# Shaping a Helical Minibinder Against a PIN-Family Protein

Target, a putative PIN-family toxin from Candidatus Thiosymbion oneisti (possibly a single domain of it): MRLVLDTNVLVSGFLSDISPPAQILNAMRDRTVTPVISSPVVAEYQAVLLRPVLRLDSSEVAEFLAALSDSALYIEPFPIDPDDFPDPSDLPFYATALAGLCPLVTGNRKHFPADGPVEILTPREAAEKLSQP

Starting binder, 64 residues in two helices: QTLEEKIRIARAMIKTLTKELLEIESRPEKSEENEKEYAEIYKIYQKVVRLWFKLRREIRKAAQ

Computed backbone of the complex, before any changes:
């Protein structure tokens, strides 16, 4: 299953052991989920994980980013006019999901078009799909 | 056709084109014929996605 993860889902999964975001990250380790990434999405992940306020173990972060890179499908994002997307910080994730032909997982569905071409899943909805045979 | 109907049709077309693209990607053979078919469908996919954005802009203008 291909998924694009917004940054908050990634960070929440990294910090939690048993949440729906954590189940998604475990499915990445098991190769059940193929994370879909692009240059601007990776830049956001790196920028957030490097924030001093998070106080993350740097060796654990390095191992996580290496595992992500090893399992990910890297693509060029679909070209979207920034004027068509009200919040420019959301655009790279949506554009990556369009190009990756896959859902976007976010805790904040309201930021994305309800009837758009990209399926929007909450972390709970994505985790439920992973537990189905 | 209303703008709402056109958007719904565009979204349905995108869903169908996505399934076709994923089906071609799932084929074990990576022939030149498969690559050509994928490229042709992807061009249509791009056009319909751009149409969806255009229609969405028209909905926003009508709601002013």
């Amino acid at each position: 299953m291909r998924l694009v993860l917004d940054t908050n889902v990634l960070v929440s999964g990294f910090l939690s052991d048993i949440s729906p975001p954590a189940q998604i990250l475990n499915a990445m380790r098991d190769r059940t989920v193929t994370p879909v990434i692009s240059s601007p999405v990776v830049a956001e992940y790196q920028a957030v994980l490097l924030r001093p306020v998070l106080r993350l173990d740097s060796s654990e972060v390095a191992e996580f980013l290496a595992a992500l890179s090893d399992s990910a499908l890297y693509i060029e994002p679909f070209p979207i006019d920034p004027d068509d997307f009200p919040d420019p910080s959301d655009l790279p994730f949506y554009a990556t999901a369009l190009a990756g032909l896959c859902p976007l997982v976010t805790g904040n569905r309201k930021h994305f078009p309800a009837d758009g071409p990209v399926e929007i899943l909450t972390p709970r909805e994505a985790a439920e799909k992973l537990s189905q045979p | 056709q209303t703008l709402e109907e056109k958007i719904r049709i565009a979204r349905a077309m995108i869903k169908t084109l996505t399934k076709e693209l994923l089906e071609i990607e799932s084929r074990p053979e990576k022939s030149e014929e498969n690559e050509k078919e994928y490229a042709e469908i992807y061009k249509i996919y791009q056009k319909v996605v751009r149409l969806w954005f255009k229609l969405r802009r028209e909905i926003r203008k009508a709601a002013q």

The target site centers on a nonpolar surface formed by F78, L98, L101 and their neighbors. Around it lie a loop running from P113 to P117, the acidic D84 on a helix, and the basic R2 on a strand. All structures and binding effects described here, however plausible, are predictions and not measurements.

Each step modifies the incumbent, the best design so far, and is judged against it. Edits always name binder residues.

## The nonpolar surface

Step 1 is I14V, in helix 1, where isoleucine rests against target P117. With this edit, predicted affinity for the target rises. Valine keeps the P117 contact with one carbon fewer, so it may fit more comfortably, although the contacts alone do not explain the gain. I14V is carried forward.

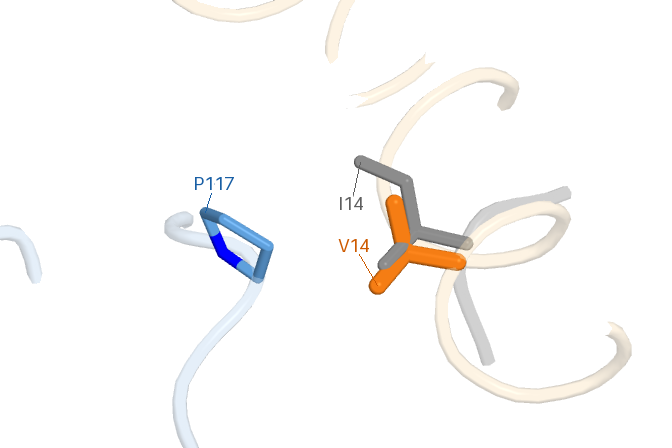
I14V beside target P117, with the old side chain gray, the new one orange and target residues blue. Only one of the repeated predictions is pictured each time, with dashes for its possible hydrogen bonds; the discussion ignores those that don't recur across predictions.

Step 2, Y42W, changes a helix 2 tyrosine that grazes target F78 and A99. Versus the incumbent, the variant is probably the stronger binder. Tryptophan still touches both lightly and also reaches target L101, suggesting that its broader ring covers more nonpolar surface. The edit is kept.

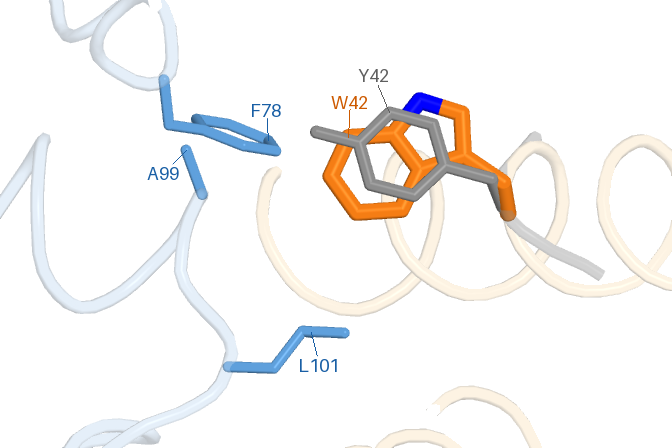
Y42W with target F78, A99 and L101.

Step 3 is Q1M/T18V/R50N. T18, in helix 1, lies against target L101, while the terminal Q1 and helix 2's R50 make no lasting contact. The predicted effect on binding is favorable. V18 stays on L101, N50 brushes target F78, M1 remains free, and binder Y45 gains side-chain contact with target L98. Exchanging threonine's hydroxyl for a methyl plausibly suits a leucine neighbor, but no edit can be credited alone. All three join the incumbent.

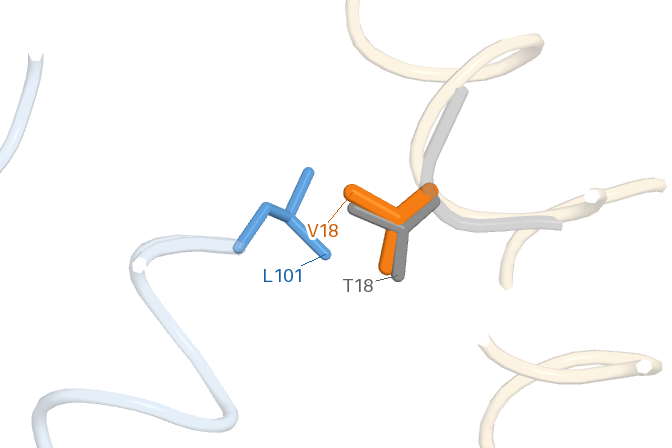
T18V next to target L101.

Step 4 is V14A/L22M/V49Q. In helix 1, V14 meets target P117 and L22 meets target L101; in helix 2, V49 nestles among target F78, L98 and P117. When these edits are applied, binding should weaken greatly. No reliable bound structure emerges, so new contacts cannot be read. A polar amide among nonpolar neighbors is one likely cost, and alanine's shorter reach another. The incumbent stays.

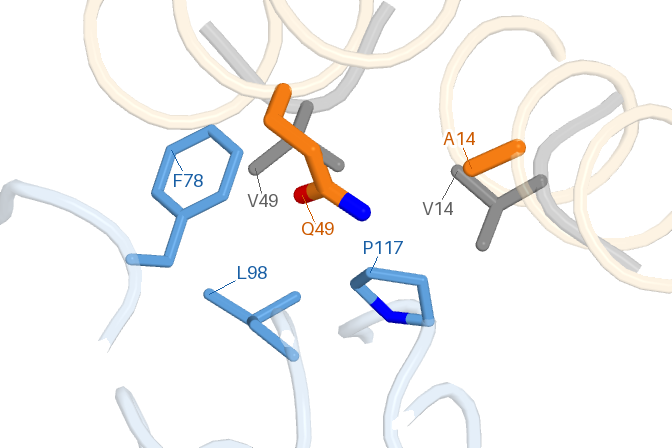
V49Q and V14A with target F78, L98 and P117.

## The P113–P117 loop and its surroundings

Step 5, V18D/V49M/W52V, alters the valines facing target L101 and F78, along with helix 2's W52. This tryptophan lies along target P113, D115, G116 and P117 and hydrogen-bonds to the D115 backbone. Predicted affinity falls sharply, and the variant's placement is uncertain. Aspartate puts charge beside a leucine, methionine may crowd its neighbors, and valine can supply neither tryptophan's surface nor its side-chain hydrogen bond. Any of these could contribute, and none is kept.

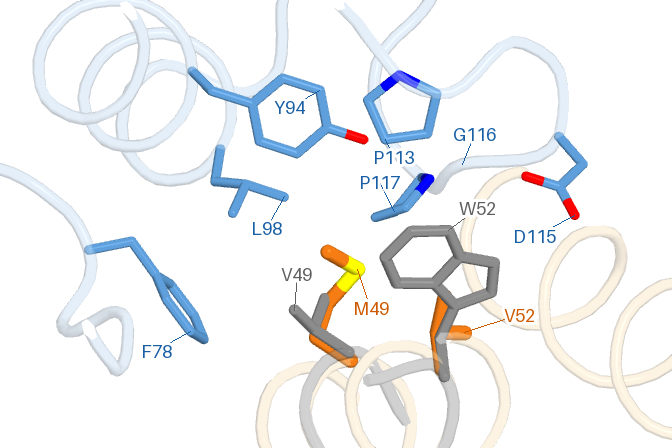
V49M and W52V laid onto the earlier design's pose, with target F78, Y94, L98, P113 and D115 to P117.

Step 6 is I7R/L21F/R57Q. In helix 1, I7 touches target D115 and L21 touches target L101; R57, in helix 2, forms a salt bridge with target D84. The variant is probably a much weaker binder than the incumbent, which remains. R7 makes no lasting contact and Q57 only skims D84, though binder R11 gains a hydrogen bond to the D115 backbone. F21 holds L101, but binder V18 and L22 lose it. The bulky ring may displace these neighbors, compounding the loss of the salt bridge.

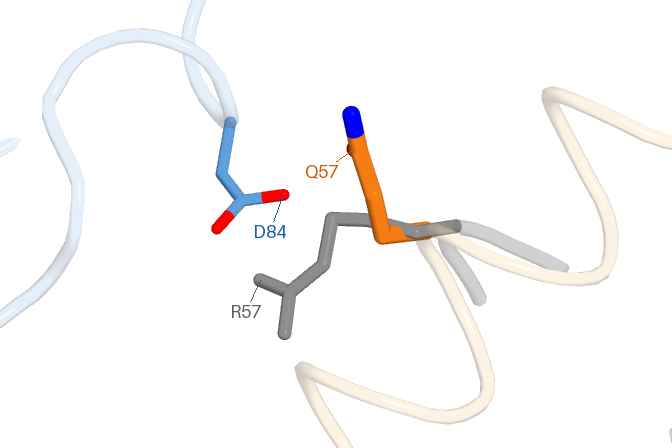
R57Q beside target D84.

Step 7 is W52K alone, replacing the ring that spans the target loop from P113 to P117. The computed effect is strongly unfavorable. Lysine forms a salt bridge with target D115 and hydrogen bonds to the D115 and G116 backbone, but the ring's packing disappears. Binder R11 also loses target G116, and binder Y45 loses its packing against target L98. New polar bonds apparently cannot repay the loss of a broad, rigid surface laid over prolines and a glycine. W52 stays.

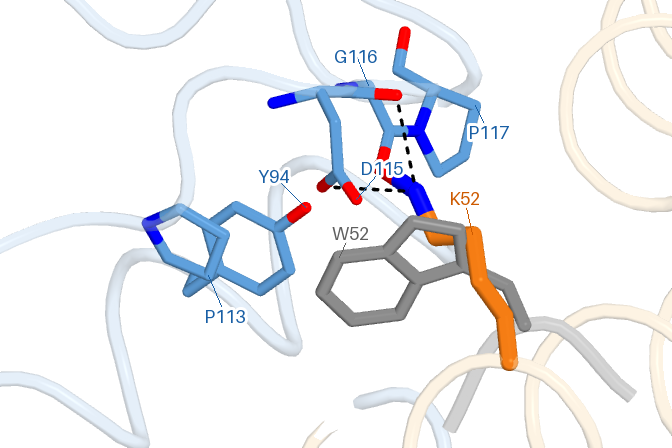
W52K with target Y94, P113, D115, G116 and P117.

Step 8 is R11N/L21F/Y45V. R11, in helix 1, lies against target D115 and G116 and hydrogen-bonds to the G116 backbone, while L21 meets target L101. Y45, in helix 2, touches target F78, L98 and L101 and hydrogen-bonds to the L98 backbone. Binding should weaken severely with these edits, and no dependable complex is modelled. Asparagine probably falls short of the loop, and valine lacks both tyrosine's ring and its hydroxyl, but the separate costs are unknown. The variant is set aside.

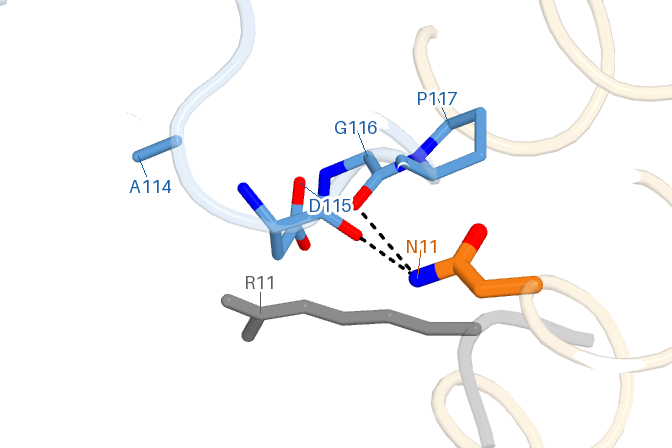
R11N near target A114, D115, G116 and P117.

## The charged edges at D84 and R2

Step 9, R60K, changes an arginine near the end of helix 2 that in the incumbent only grazes target D84. Predicted affinity holds about steady. Lysine makes no lasting contact, which suggests that the arginine's light touch adds little. The incumbent retains R60.

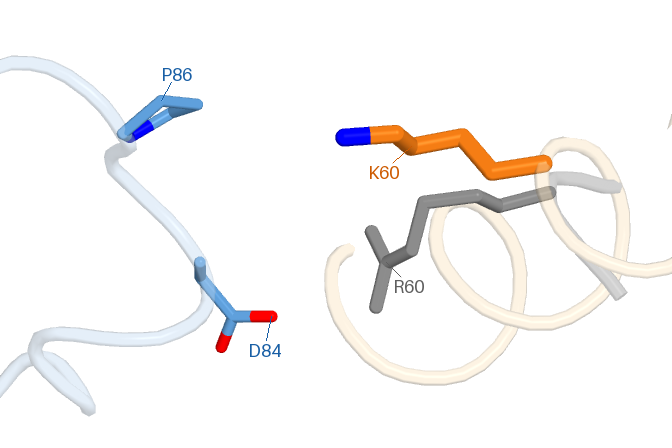
R60K near target D84 and P86.

Step 10 is V49A/R57Q/R60Q. V49 sits among target F78, L98 and P117, R57 pairs with target D84, and R60 brushes that same aspartate. Versus the incumbent, this is probably a far weaker binder. A49 reaches only F78, Q57 offers D84 a neutral hydrogen bond, and Q60 loses touch, while binder N50 settles against F78. A cavity at position 49 and the loss of charge pairing are both plausible causes. The edits are dropped.

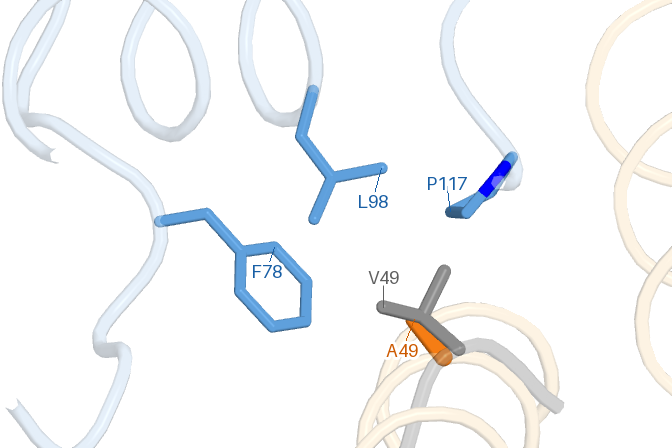
V49A with target F78, L98 and P117.

Step 11 is V18A/E25R/R60L. V18 rests on target L101, E25 in helix 1 forms a salt bridge with target R2, and R60 lightly touches target D84. The predicted effect is unfavorable. A18 hardly reaches L101, R25 brings positive charge close to R2, and L60 makes no lasting contact. Binder W52 also loses target D115, whose backbone now bonds to binder R11. Repulsion and thinner packing likely share responsibility, and the incumbent stands.

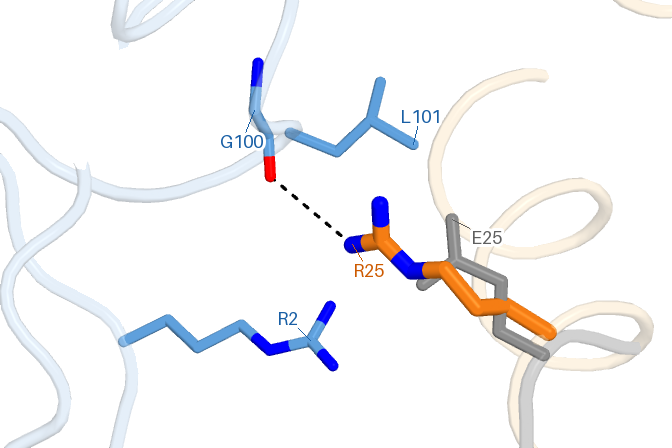
E25R with target R2, G100 and L101.

Step 12 is E25D/F53Y/R57L. E25 and R57 form the salt bridges to target R2 and D84, and F53, in helix 2, sits against target I80, D84 and F85. When these edits are applied, binding should weaken greatly, and the model finds no convincing placement. Leucine cannot pair with D84, the shorter aspartate may miss R2, and tyrosine's hydroxyl may be hard to accommodate. These remain conjectures, and no edit is adopted.

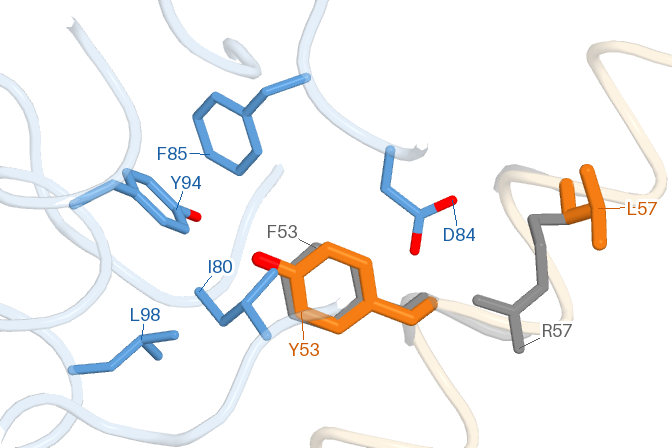
F53Y and R57L with target I80, D84, F85, Y94 and L98.

Step 13, L22R/F53T/R57M, replaces a leucine on target L101, the ring against target I80, D84 and F85, and the arginine paired with D84. Predicted affinity falls steeply. R22 still touches L101 but presses against the like-charged target R2. T53 only skims target D81 and D84, M57 makes no lasting contact, and binder Y45 loses its packing against target L98. Both edges of the interface seem to suffer at once, and the incumbent is unchanged.

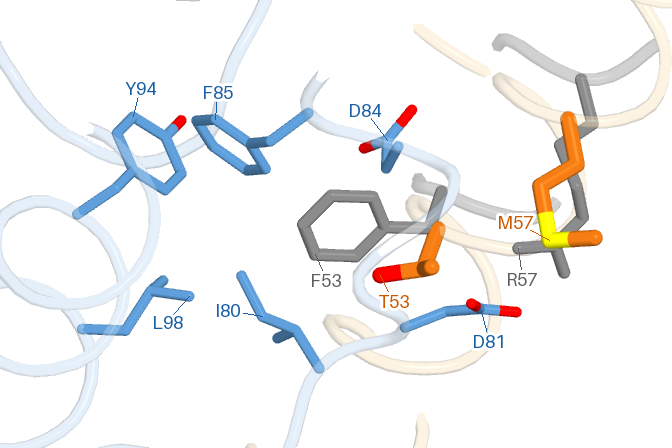
F53T and R57M with target I80, D81, D84, F85, Y94 and L98.

## The rim and outward-facing positions

Step 14 is Q46E, in helix 2, where glutamine lies against target F78. The variant is probably about as good a binder as the incumbent. Glutamate keeps the contact, perhaps because the carbon stem common to both side chains does the packing. Q46 is retained.

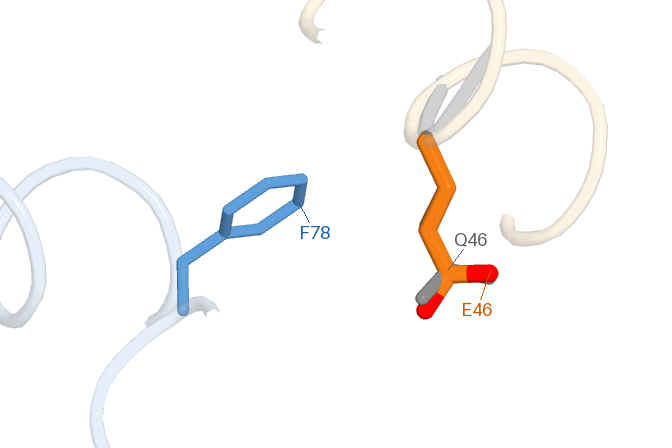
Q46E beside target F78.

Step 15, T2S, changes a residue in the binder's N-terminal loop that has no lasting target contact. The computed effect is neutral. Serine likewise stays clear of the target, so the missing methyl presumably matters little. T2 remains.

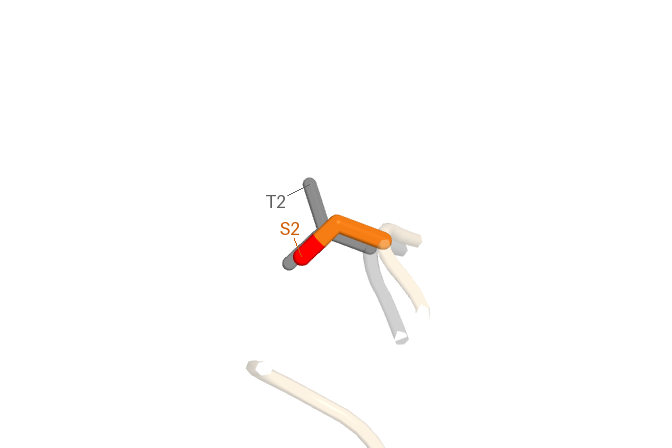
T2S, with no target residue close enough to be drawn.

Step 16 is I7R/T16Q/E58M. I7 touches target D115, while T16 in helix 1 and E58 in helix 2 make no lasting contact. With these edits, binding should strengthen. None of the new side chains engages the target steadily, so contacts do not explain the gain. Glutamine favors a helix more than threonine does, and the added net positive charge may suit an acidic target, but neither idea is tested separately. The result also suggests that I7R was not the main problem in step 6. All three edits are carried forward.

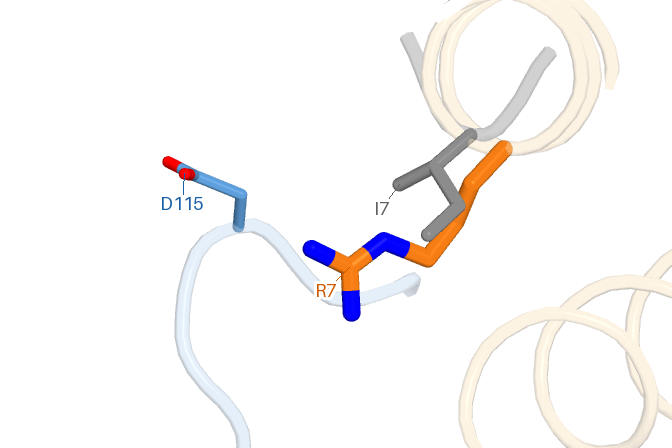
I7R near target D115.

Step 17 applies Q46E to the new incumbent, whose glutamine still meets target F78. Predicted affinity again holds about steady. Glutamate preserves the contact, consistent with a position that tolerates either an amide or an acid. The incumbent keeps Q46.

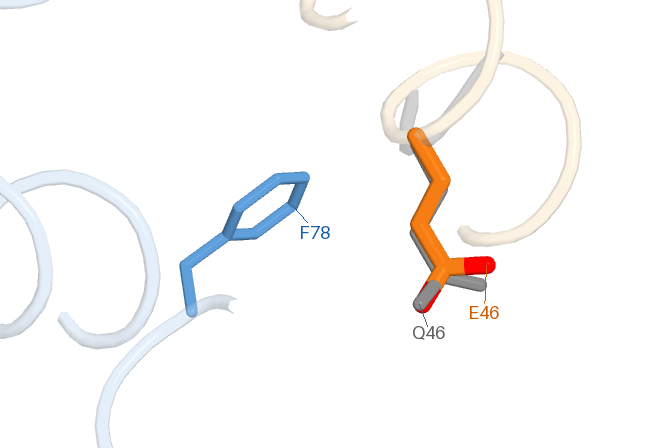
Q46E against target F78.

## What the target wants

The best design carries Q1M/I7R/I14V/T16Q/T18V/Y42W/R50N/E58M. It is predicted to bind far better than the start, with a confidently modelled interface.

Its sequence is: MTLEEKRRIARAMVKQLVKELLEIESRPEKSEENEKEYAEIWKIYQKVVNLWFKLRRMIRKAAQ

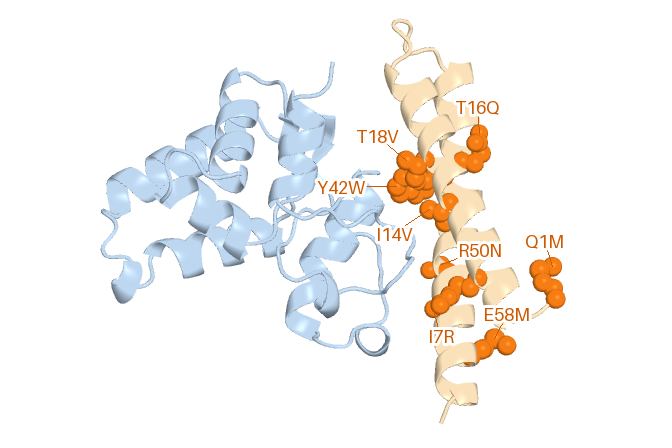
The final complex, with the target pale blue, the binder pale orange and side chains that differ from the start as orange spheres.

The predictions favor a closely fitted nonpolar center. Binder V18, L21 and L22 surround target L101, V14 meets P117, and V49 sits among F78, L98 and P117. Aromatic side chains extend this surface, with binder W42 on target A99 and L101, Y45 on F78, L98 and L101, and F53 on D84, F85 and Y94. The clearest single requirement is binder W52, whose ring covers the target's P113–P117 loop, flanked by binder R11 and R56.

At the edges, the predictions favor complementary charge, with binder E25 facing target R2 and binder R57 facing target D84. The conservative edits tried at binder positions 2, 46 and 60 make little predicted difference.

The main change to avoid is trading W52's packing for polar bonds. On the less certain evidence of combined edits, the predictions also disfavor shrinking Y45 or F53, changing the size or polarity of V49, enlarging L21, removing the charge at position 57, and placing positive charge near target R2.